Q: What chemical problem does this site pose?

A: The target, a MarR transcriptional regulator from Alphaproteobacteria, offers a mostly helical surface where small hydrophobic side chains lie among polar and charged ones. A binder has to cover the greasy parts while giving partners to any polar groups it takes away from water. Structures and outcomes here are all computed rather than measured, with each effect coming from a comparison of predicted interfaces.

Q: These are the target and the starting design, an 80-residue minibinder.

Target: MVEELKKSSRRAGTTGVRKSRYILEEQIGFVLRQVTQRHVVIFGSLMPSGITPTQFSVVNMLDRLGHCSQNQLGRLVSMDAATVKGVIDRLSAKGITQTEQDQNDARQLLVSLTAEGRVLAAECQKAAIKISDETLAPLTTAERKRLLTLLKKVA

Starting binder: SRLRELFFKQLGQMEARVLAELRRRLGPAEYARYARVARRLFAEIGAEREASGGHNDVVTRFQLMDDEERVDLVSRIARR

The predicted pose of the binder on its target:
């Protein structure tokens, strides 16, 4: 009886893992914040004209599609309607995007890049390649492919 | 470290652009007040970065704003 209580007490003491199980290295949110901060700093160092990741997503998508409605664009870049409208308005004020009425639906507005916007898109795309390479520089090519595969499963 | 140096360089550049935009929009007296708010905000972001070792969501969100969003934030604070 007493020896079993002592064993249980010793196991609770030794198996009651210290708060070391809460060490940040096991926290996915902490690790993602570290990687995100690394990426954000590298992005800002290489991206032209203070373009944000959100602005780049919009510019890049428009370059791929030629044009699309604001709502479709928001869905494609995972932004709600207010957020994507704000991004487009700020890009338009800089002369990067333009808005036209849809020839097939006068109530629909289509967003596209200006000529200046297409030049910027090409510059940003070159920078984005370098940003990805620098962000992932500690990894081998195989590790990069595996990491992206796993992150996409979780996303 | 290299990332720390890049961060503070970028933070200074962001501050300069925000101050320039505020100077363009405001008269001298109002600029002085808004600029004081802006400098304090940027100093606080820098301090948060140092305190967190670069793992702070508030700092990251501030970095991800565009310049107009930062100007709007300063303006909201200054009007309180």
């Amino acid at each position: 009886m007493v020896e079993e209580l002592k064993k249980s007490s010793r196991r609770a003491g030794t198996t009651g893992v210290r708060k070391s199980r809460y060490i940040l290295e096991e926290q996915i949110g902490f690790v993602l914040r570290q990687v995100t901060q690394r990426h954000v700093v590298i992005f800002g160092s290489l991206m032209p004209s203070g373009i944000t990741p959100t602005q780049f997503s919009v510019v890049n998508m428009l370059d791929r599609l030629g044009h699309c409605s604001q709502n479709q664009l928001g869905r494609l870049v995972s932004m709600d309607a207010a957020t994507v409208k704000g991004v487009i308005d700020r890009l338009s004020a800089k002369g990067i995007t333009q808005t036209e009425q849809d020839q097939n639906d006068a109530r629909q507005l289509l967003v596209s890049l200006t000529a200046e916007g297409r030049v910027l898109a090409a510059e940003c795309q070159k920078a984005a390649i370098k940003i990805s390479d620098e962000t992932l520089a500690p990894l081998t090519t195989a590790e990069r492919k595996r990491l992206l595969t796993l992150l996409k499963k979780v996303a | 470290s290299r990332l720390r140096e890049l961060f503070f360089k970028q933070l200074g550049q962001m501050e300069a652009r925000v101050l320039a935009e505020l100077r363009r929009r405001l008269g001298p007296a109002e600029y002085a007040r808004y600029a004081r708010v802006a400098r304090r905000l940027f100093a606080e972001i820098g301090a948060e970065r140092e305190a967190s070792g670069g793992h702070n969501d508030v700092v990251t969100r501030f970095q991800l704003m565009d310049d107009e969003e930062r100007v709007d934030l300063v303006s909201r604070i200054a009007r309180r």

Each trial mutates the running best. What does E69F, in the binder's fourth helix, do?

A: It is computed to be unfavorable and is dropped. The binder's Glu69 forms a salt bridge with the target's Arg90, and with phenylalanine there the binder cannot be placed reliably. Losing the charge pair is a plausible cause, as is exposing a hydrophobic ring at a polar spot.

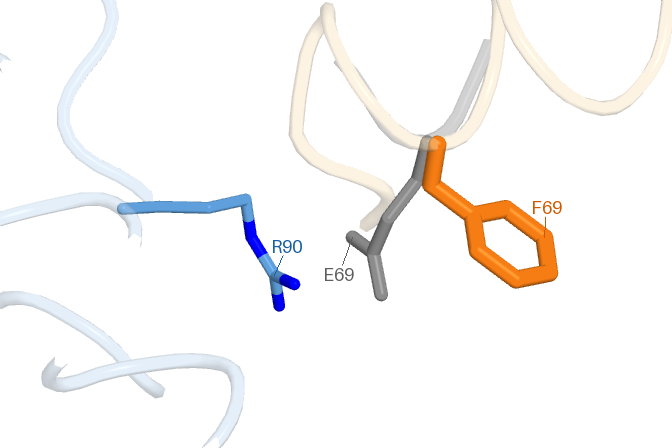
E69F near target Arg90, laid onto the earlier pose, with the old side chain gray, the new one orange and target residues blue. Throughout, dashed lines are the polar contacts of just the one model drawn; some don't hold up in repeat predictions, and the text doesn't count them.

Q: What about D57A, in the third helix?

A: Predicted affinity is about unchanged, so the starting design stays. Binder Asp57 only grazes target Arg33, and alanine makes no lasting contact. Elsewhere, binder Leu73 meets target Glu4. The carboxylate seems to contribute little at this stage.

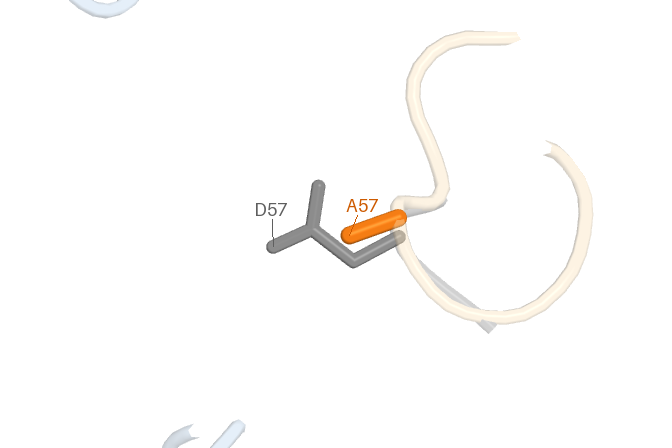
D57A with the old binder laid onto the new pose, and no target residue near enough to draw.

Q: How do Q10H and R40E, in the first and second helices, fare together?

A: The pair outperforms the start in silico and becomes the running best. Binder Gln10 hydrogen-bonds to the backbone of target Val41 and rests against Gly44. Histidine gives up that bond but lies across Gly44 and Ser45, whose small size may suit a flat ring. Binder position 40 has no regular contact either way.

Other contacts shift too. Binder Leu3 gains target Ile42, Thr60 settles against Gln37, and Phe7 meets Val41 as Leu6 leaves it. Neither mutation is tested alone, so the credit cannot be divided.

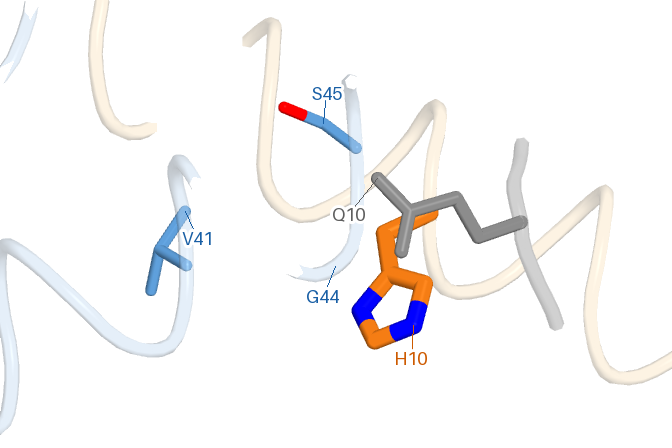
Q10H with target Val41, Gly44 and Ser45.

Q: And L6Y, in the first helix?

A: The calculation is essentially indifferent, and leucine stays. Binder Leu6 rests against target Ser45. Tyrosine also reaches Ile42, Leu46 and Glu134, and hydrogen-bonds to that glutamate. There is evidently room for a ring, but the extra contacts bring no clear gain, perhaps because burying polar groups has its own cost.

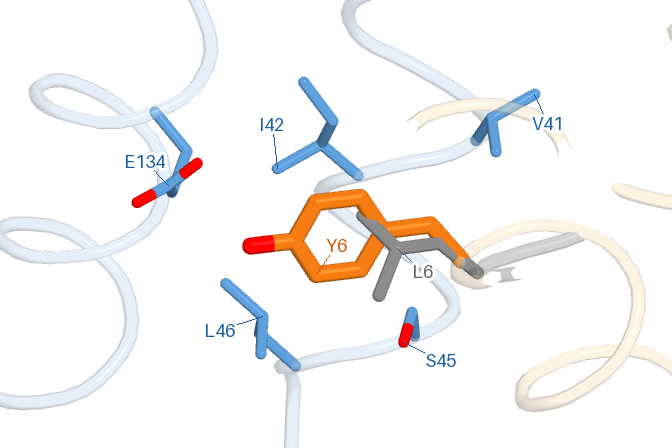
L6Y with target Val41, Ile42, Ser45, Leu46 and Glu134.

Q: What happens with L6S?

A: Predicted affinity decreases sharply, and the mutation is discarded. Where binder Leu6 covers target Ser45, serine offers only a short polar stub, and no dependable binding arrangement emerges. Since tyrosine is tolerated, the likelier problem is lost bulk, not the hydroxyl itself.

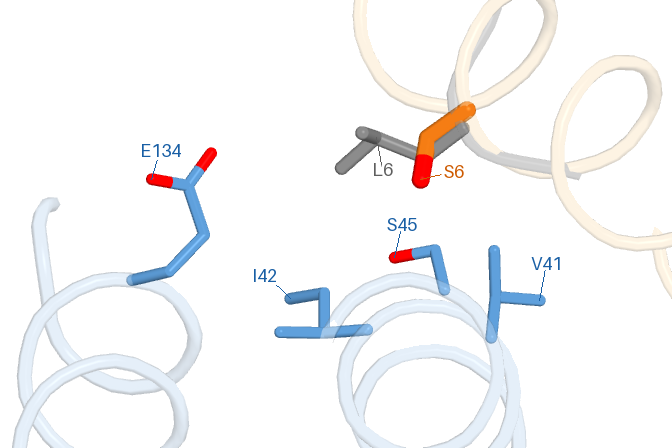
L6S laid onto the earlier pose, with target Val41, Ile42, Ser45 and Glu134.

Q: What does R80D, at the binder's C-terminus, do?

A: It is computed to be roughly neutral and is not kept. Neither side chain holds a contact with the target, which may be why reversing the charge matters so little. Binder Lys9 comes against target Ser45, with no net benefit.

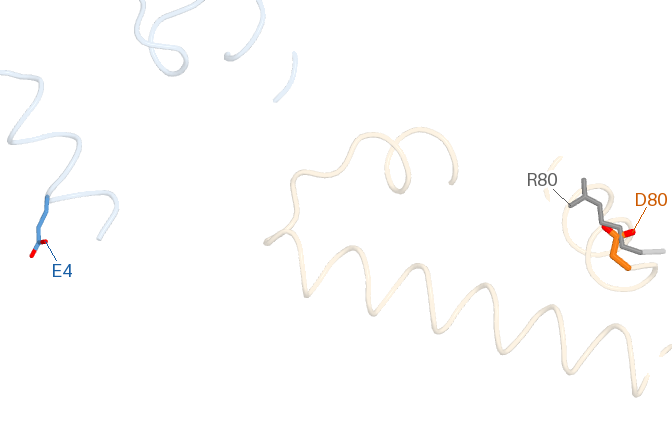
R80D with target Glu4.

Q: And R61M, in the third helix?

A: It is disfavored by the calculation, so arginine stays. Neither binder Arg61 nor its replacement touches the target consistently, and the contacts do not explain the loss.

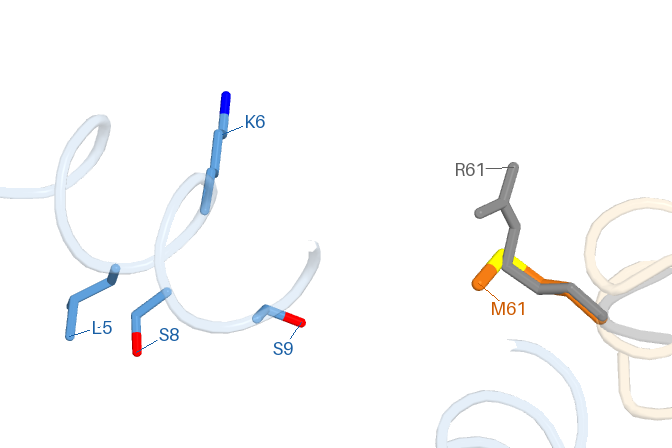
R61M with target Leu5, Lys6, Ser8 and Ser9.

Q: How does L6V fare?

A: It underperforms in silico by a wide margin and is dropped. As with serine, the model finds no trustworthy placement for the binder. Valine is hydrophobic, but it is shorter than leucine and its branching suits helices less well. Taken together, the variants suggest that binder position 6 needs at least leucine's reach toward target Ser45.

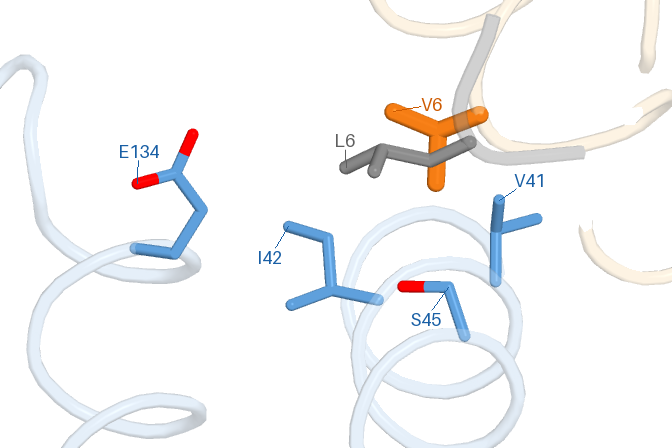
L6V with target Val41, Ile42, Ser45 and Glu134.

Q: What about F62Y, in the third helix?

A: Predicted affinity holds about level, and the running best stands. Binder Phe62 has no regular contact with the target, while tyrosine leans against target Leu5. That added contact appears to be worth little.

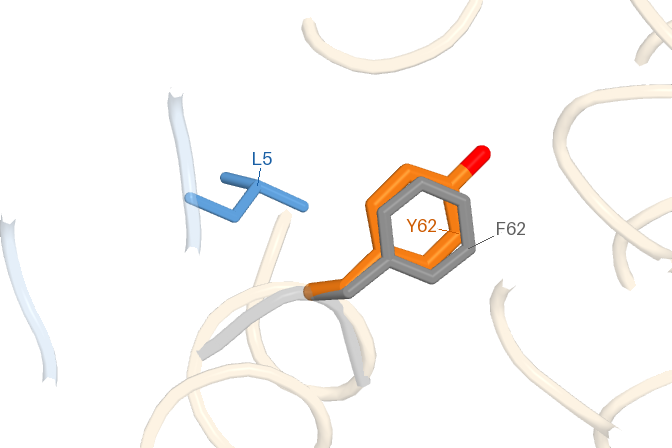
F62Y with target Leu5.

Q: And the same swap in the first helix, F7Y?

A: It is expected to reduce affinity greatly and is not kept. Both rings lie against target Val41, but with tyrosine, binder Thr60 no longer rests on target Gln37. The hydroxyl may be crowded or lack a partner, disturbing the fit nearby, though the contacts alone hardly account for so large a loss.

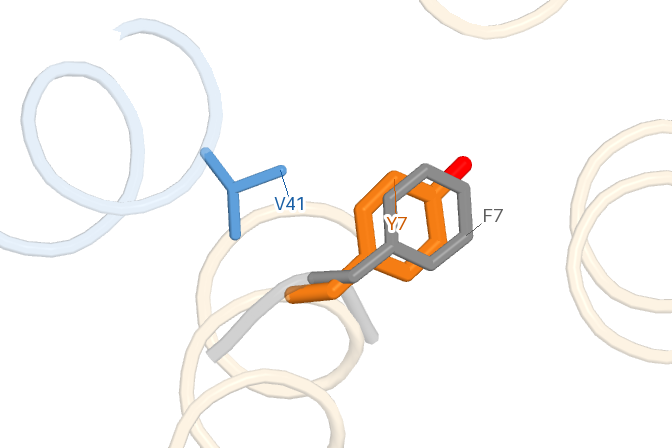
F7Y with target Val41.

Q: What does T60I, in the third helix, do?

A: Predicted affinity decreases, so threonine remains. Binder Thr60 fits against target Gln37 and Val40, whereas isoleucine keeps only Gln37. A small, partly polar side chain probably suits this boundary between an amide and a hydrophobic group better than a larger greasy one.

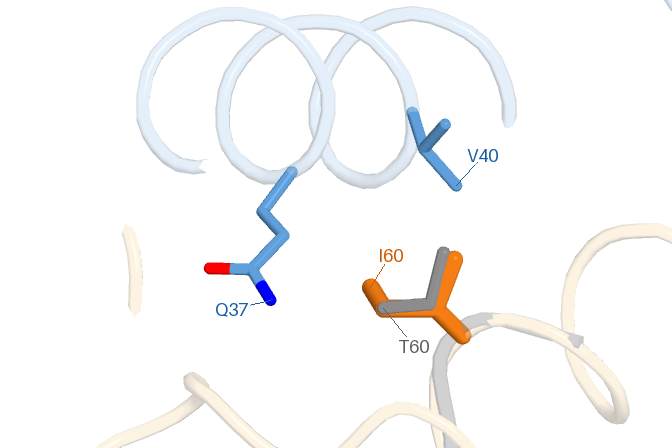
T60I with target Gln37 and Val40.

Q: How about N56Q, in the loop before that helix?

A: It performs about equally in silico and is set aside. Binder Asn56 brushes target Gln37, and the longer glutamine also brushes Lys6. Binder Glu44 gains a hydrogen bond to the backbone of target Met1 and Val58 meets target Val2, while His55 loses target Gln34. These changes may simply cancel.

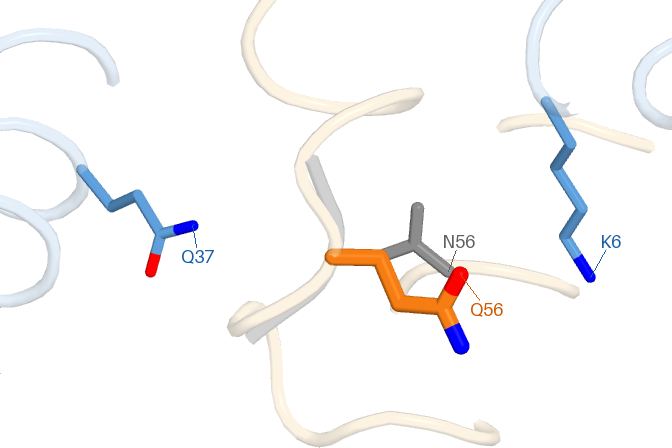
N56Q with target Lys6 and Gln37.

Q: And L3W, near the start of the first helix?

A: The calculation disfavors it, and leucine stays. Binder Leu3 nestles against target Arg38, Val41 and Ile42. Tryptophan keeps the first two but loses Ile42, suggesting that its broad, rigid ring follows this surface less closely.

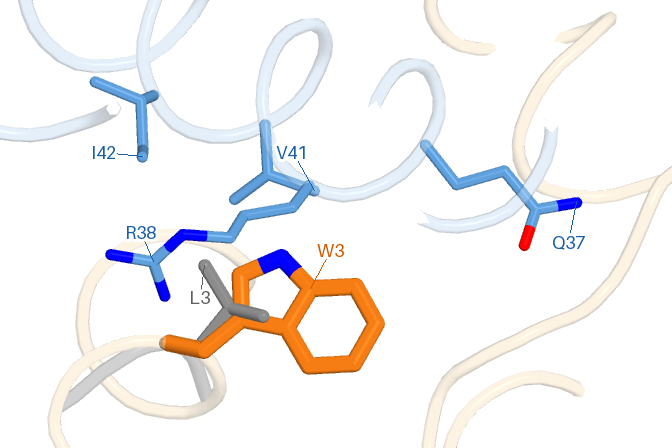
L3W with target Gln37, Arg38, Val41 and Ile42.

Q: What happens with E48T, in the second helix?

A: It is expected to enhance affinity and joins the running best. Binder Glu48 has no lasting contact, and threonine only skims target Val2. Farther off, binder Arg2 comes against target Glu134. Removing a charge near a hydrophobic residue might help, but such light contact leaves the cause uncertain.

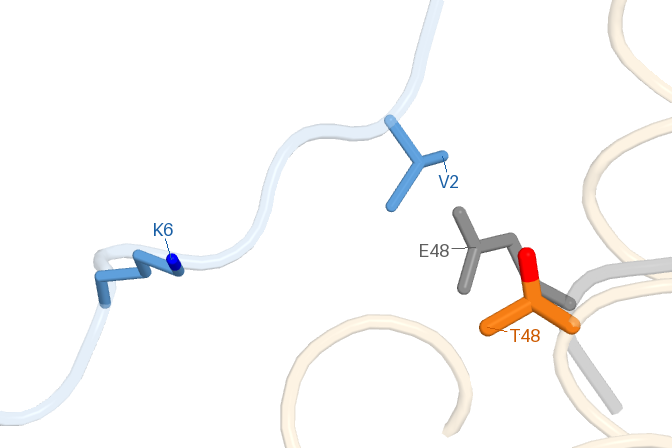
E48T with target Val2 and Lys6.

Q: What about K9D, in the first helix?

A: Predicted affinity hardly moves, so lysine stays. Binder Lys9 hydrogen-bonds to the backbone of target Ser45. Aspartate bonds to that serine too, and binder Gln13 takes up a bond to its backbone. It looks like an even trade of polar contacts.

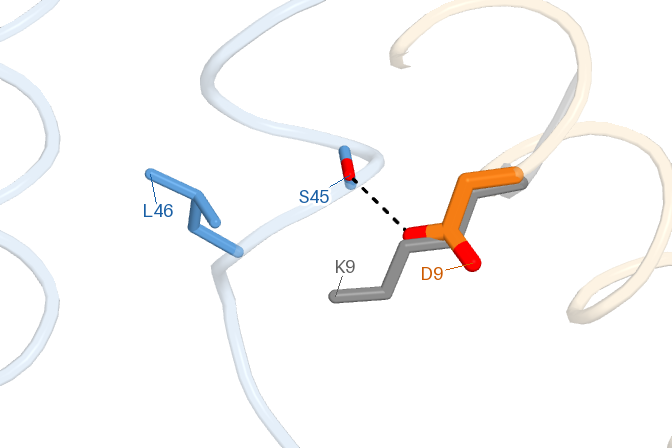
K9D with target Ser45 and Leu46.

Q: How do R17N and E44R, in the first and second helices, fare together?

A: The pair is computed to be unfavorable, and both are dropped. Binder Arg17 grazes target Gly50, while Glu44 lies against target Met1 and Val2 and hydrogen-bonds to the backbone of Val2. Neither replacement keeps a regular contact.

The binder also loses Arg2's contact with target Glu134, Lys9's bond to Ser45 and Asp57's bond to Gln37. In exchange, His10 bonds to the backbone of target Gly44, Asp66 bonds to Gln55, and Glu69 meets Arg90. Releasing the target's N-terminus could contribute to the loss, but neither mutation can be blamed alone.

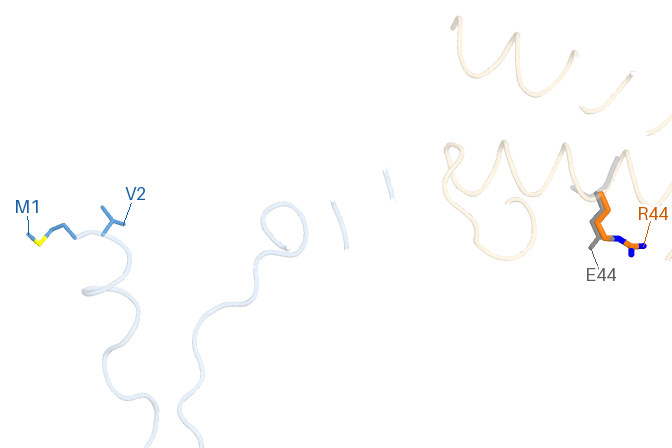
E44R with target Met1 and Val2.

Q: And R49W, in the second helix?

A: It is favored by the calculation and carried forward. Binder Arg49 has no consistent contact, whereas tryptophan lightly touches target Val41. Binder Lys9 also settles against target Ser45. The ring may extend the hydrophobic cover around Val41 or brace the binder's own helices, though the slight contact establishes neither.

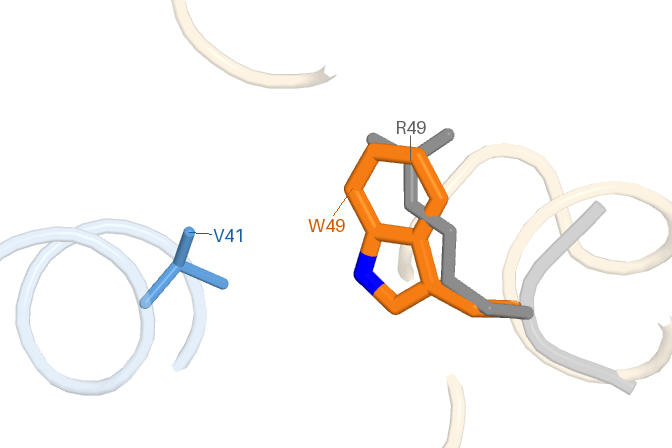
R49W with target Val41.

Q: What does K9D do in this background?

A: Predicted affinity increases, and the mutation is kept. Binder Lys9 rests against target Ser45 and bonds to its backbone. As before, aspartate hydrogen-bonds to Ser45 and binder Gln13 bonds to the backbone. The contacts do not show why a previously neutral swap now helps, but the designs differ only by R49W, so its value appears to depend on context.

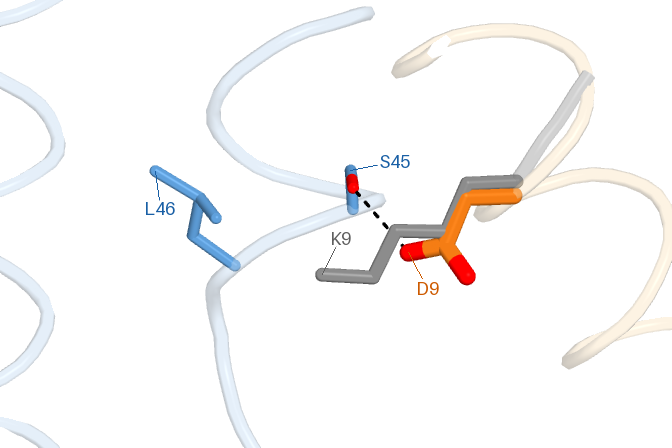
K9D with target Ser45 and Leu46.

Q: Which design comes out best overall?

A: The one carrying K9D, Q10H, R40E, E48T and R49W. It far outperforms the start in silico, and its interface is predicted with confidence.

Final binder: SRLRELFFDHLGQMEARVLAELRRRLGPAEYARYARVARELFAEIGATWEASGGHNDVVTRFQLMDDEERVDLVSRIARR

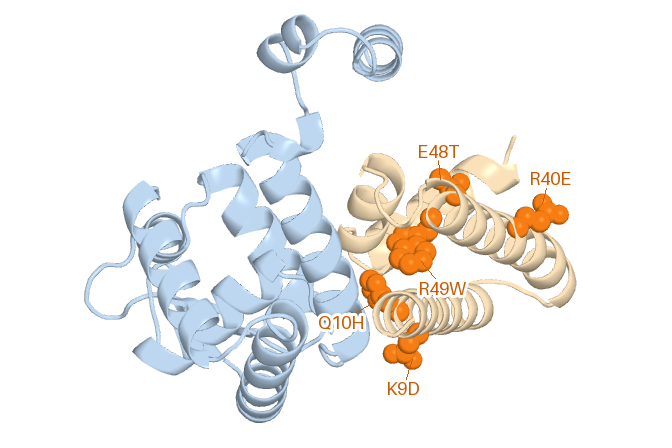
The whole final complex, with the target pale blue, the binder pale orange and side chains that differ from the start as orange spheres.

Q: What does this target want from a binder?

A: The predictions favor a closely fitted hydrophobic face on the binder's first helix, with Leu3 against target Val41 and Ile42, leucine or tyrosine at position 6 over Ser45, and Phe7 against Val41. Beside it, they favor Asp9 and Gln13 hydrogen-bonding to Ser45, and His10, introduced along with Glu40, lying over Gly44. Thr48 and Trp49 are favored despite little direct contact.

From the binder's third helix, a compact Thr60 fits target Gln37 and Val40, with Gln63 and Leu64 also covering Val40. Modelled salt bridges surround this core, joining binder Arg2 to target Glu134, Asp57 to Arg33 and Asp66 to Arg90, though Asp57 seems dispensable in the starting design and the other two are not mutated.

The predictions argue most strongly against a short side chain at binder position 6 or a hydroxyl on Phe7. They also disfavor tryptophan at 3, isoleucine at 60, methionine at 61, phenylalanine at 69, and R17N combined with E44R. Throughout, a side chain's fit seems to matter more than how many neighbors it touches.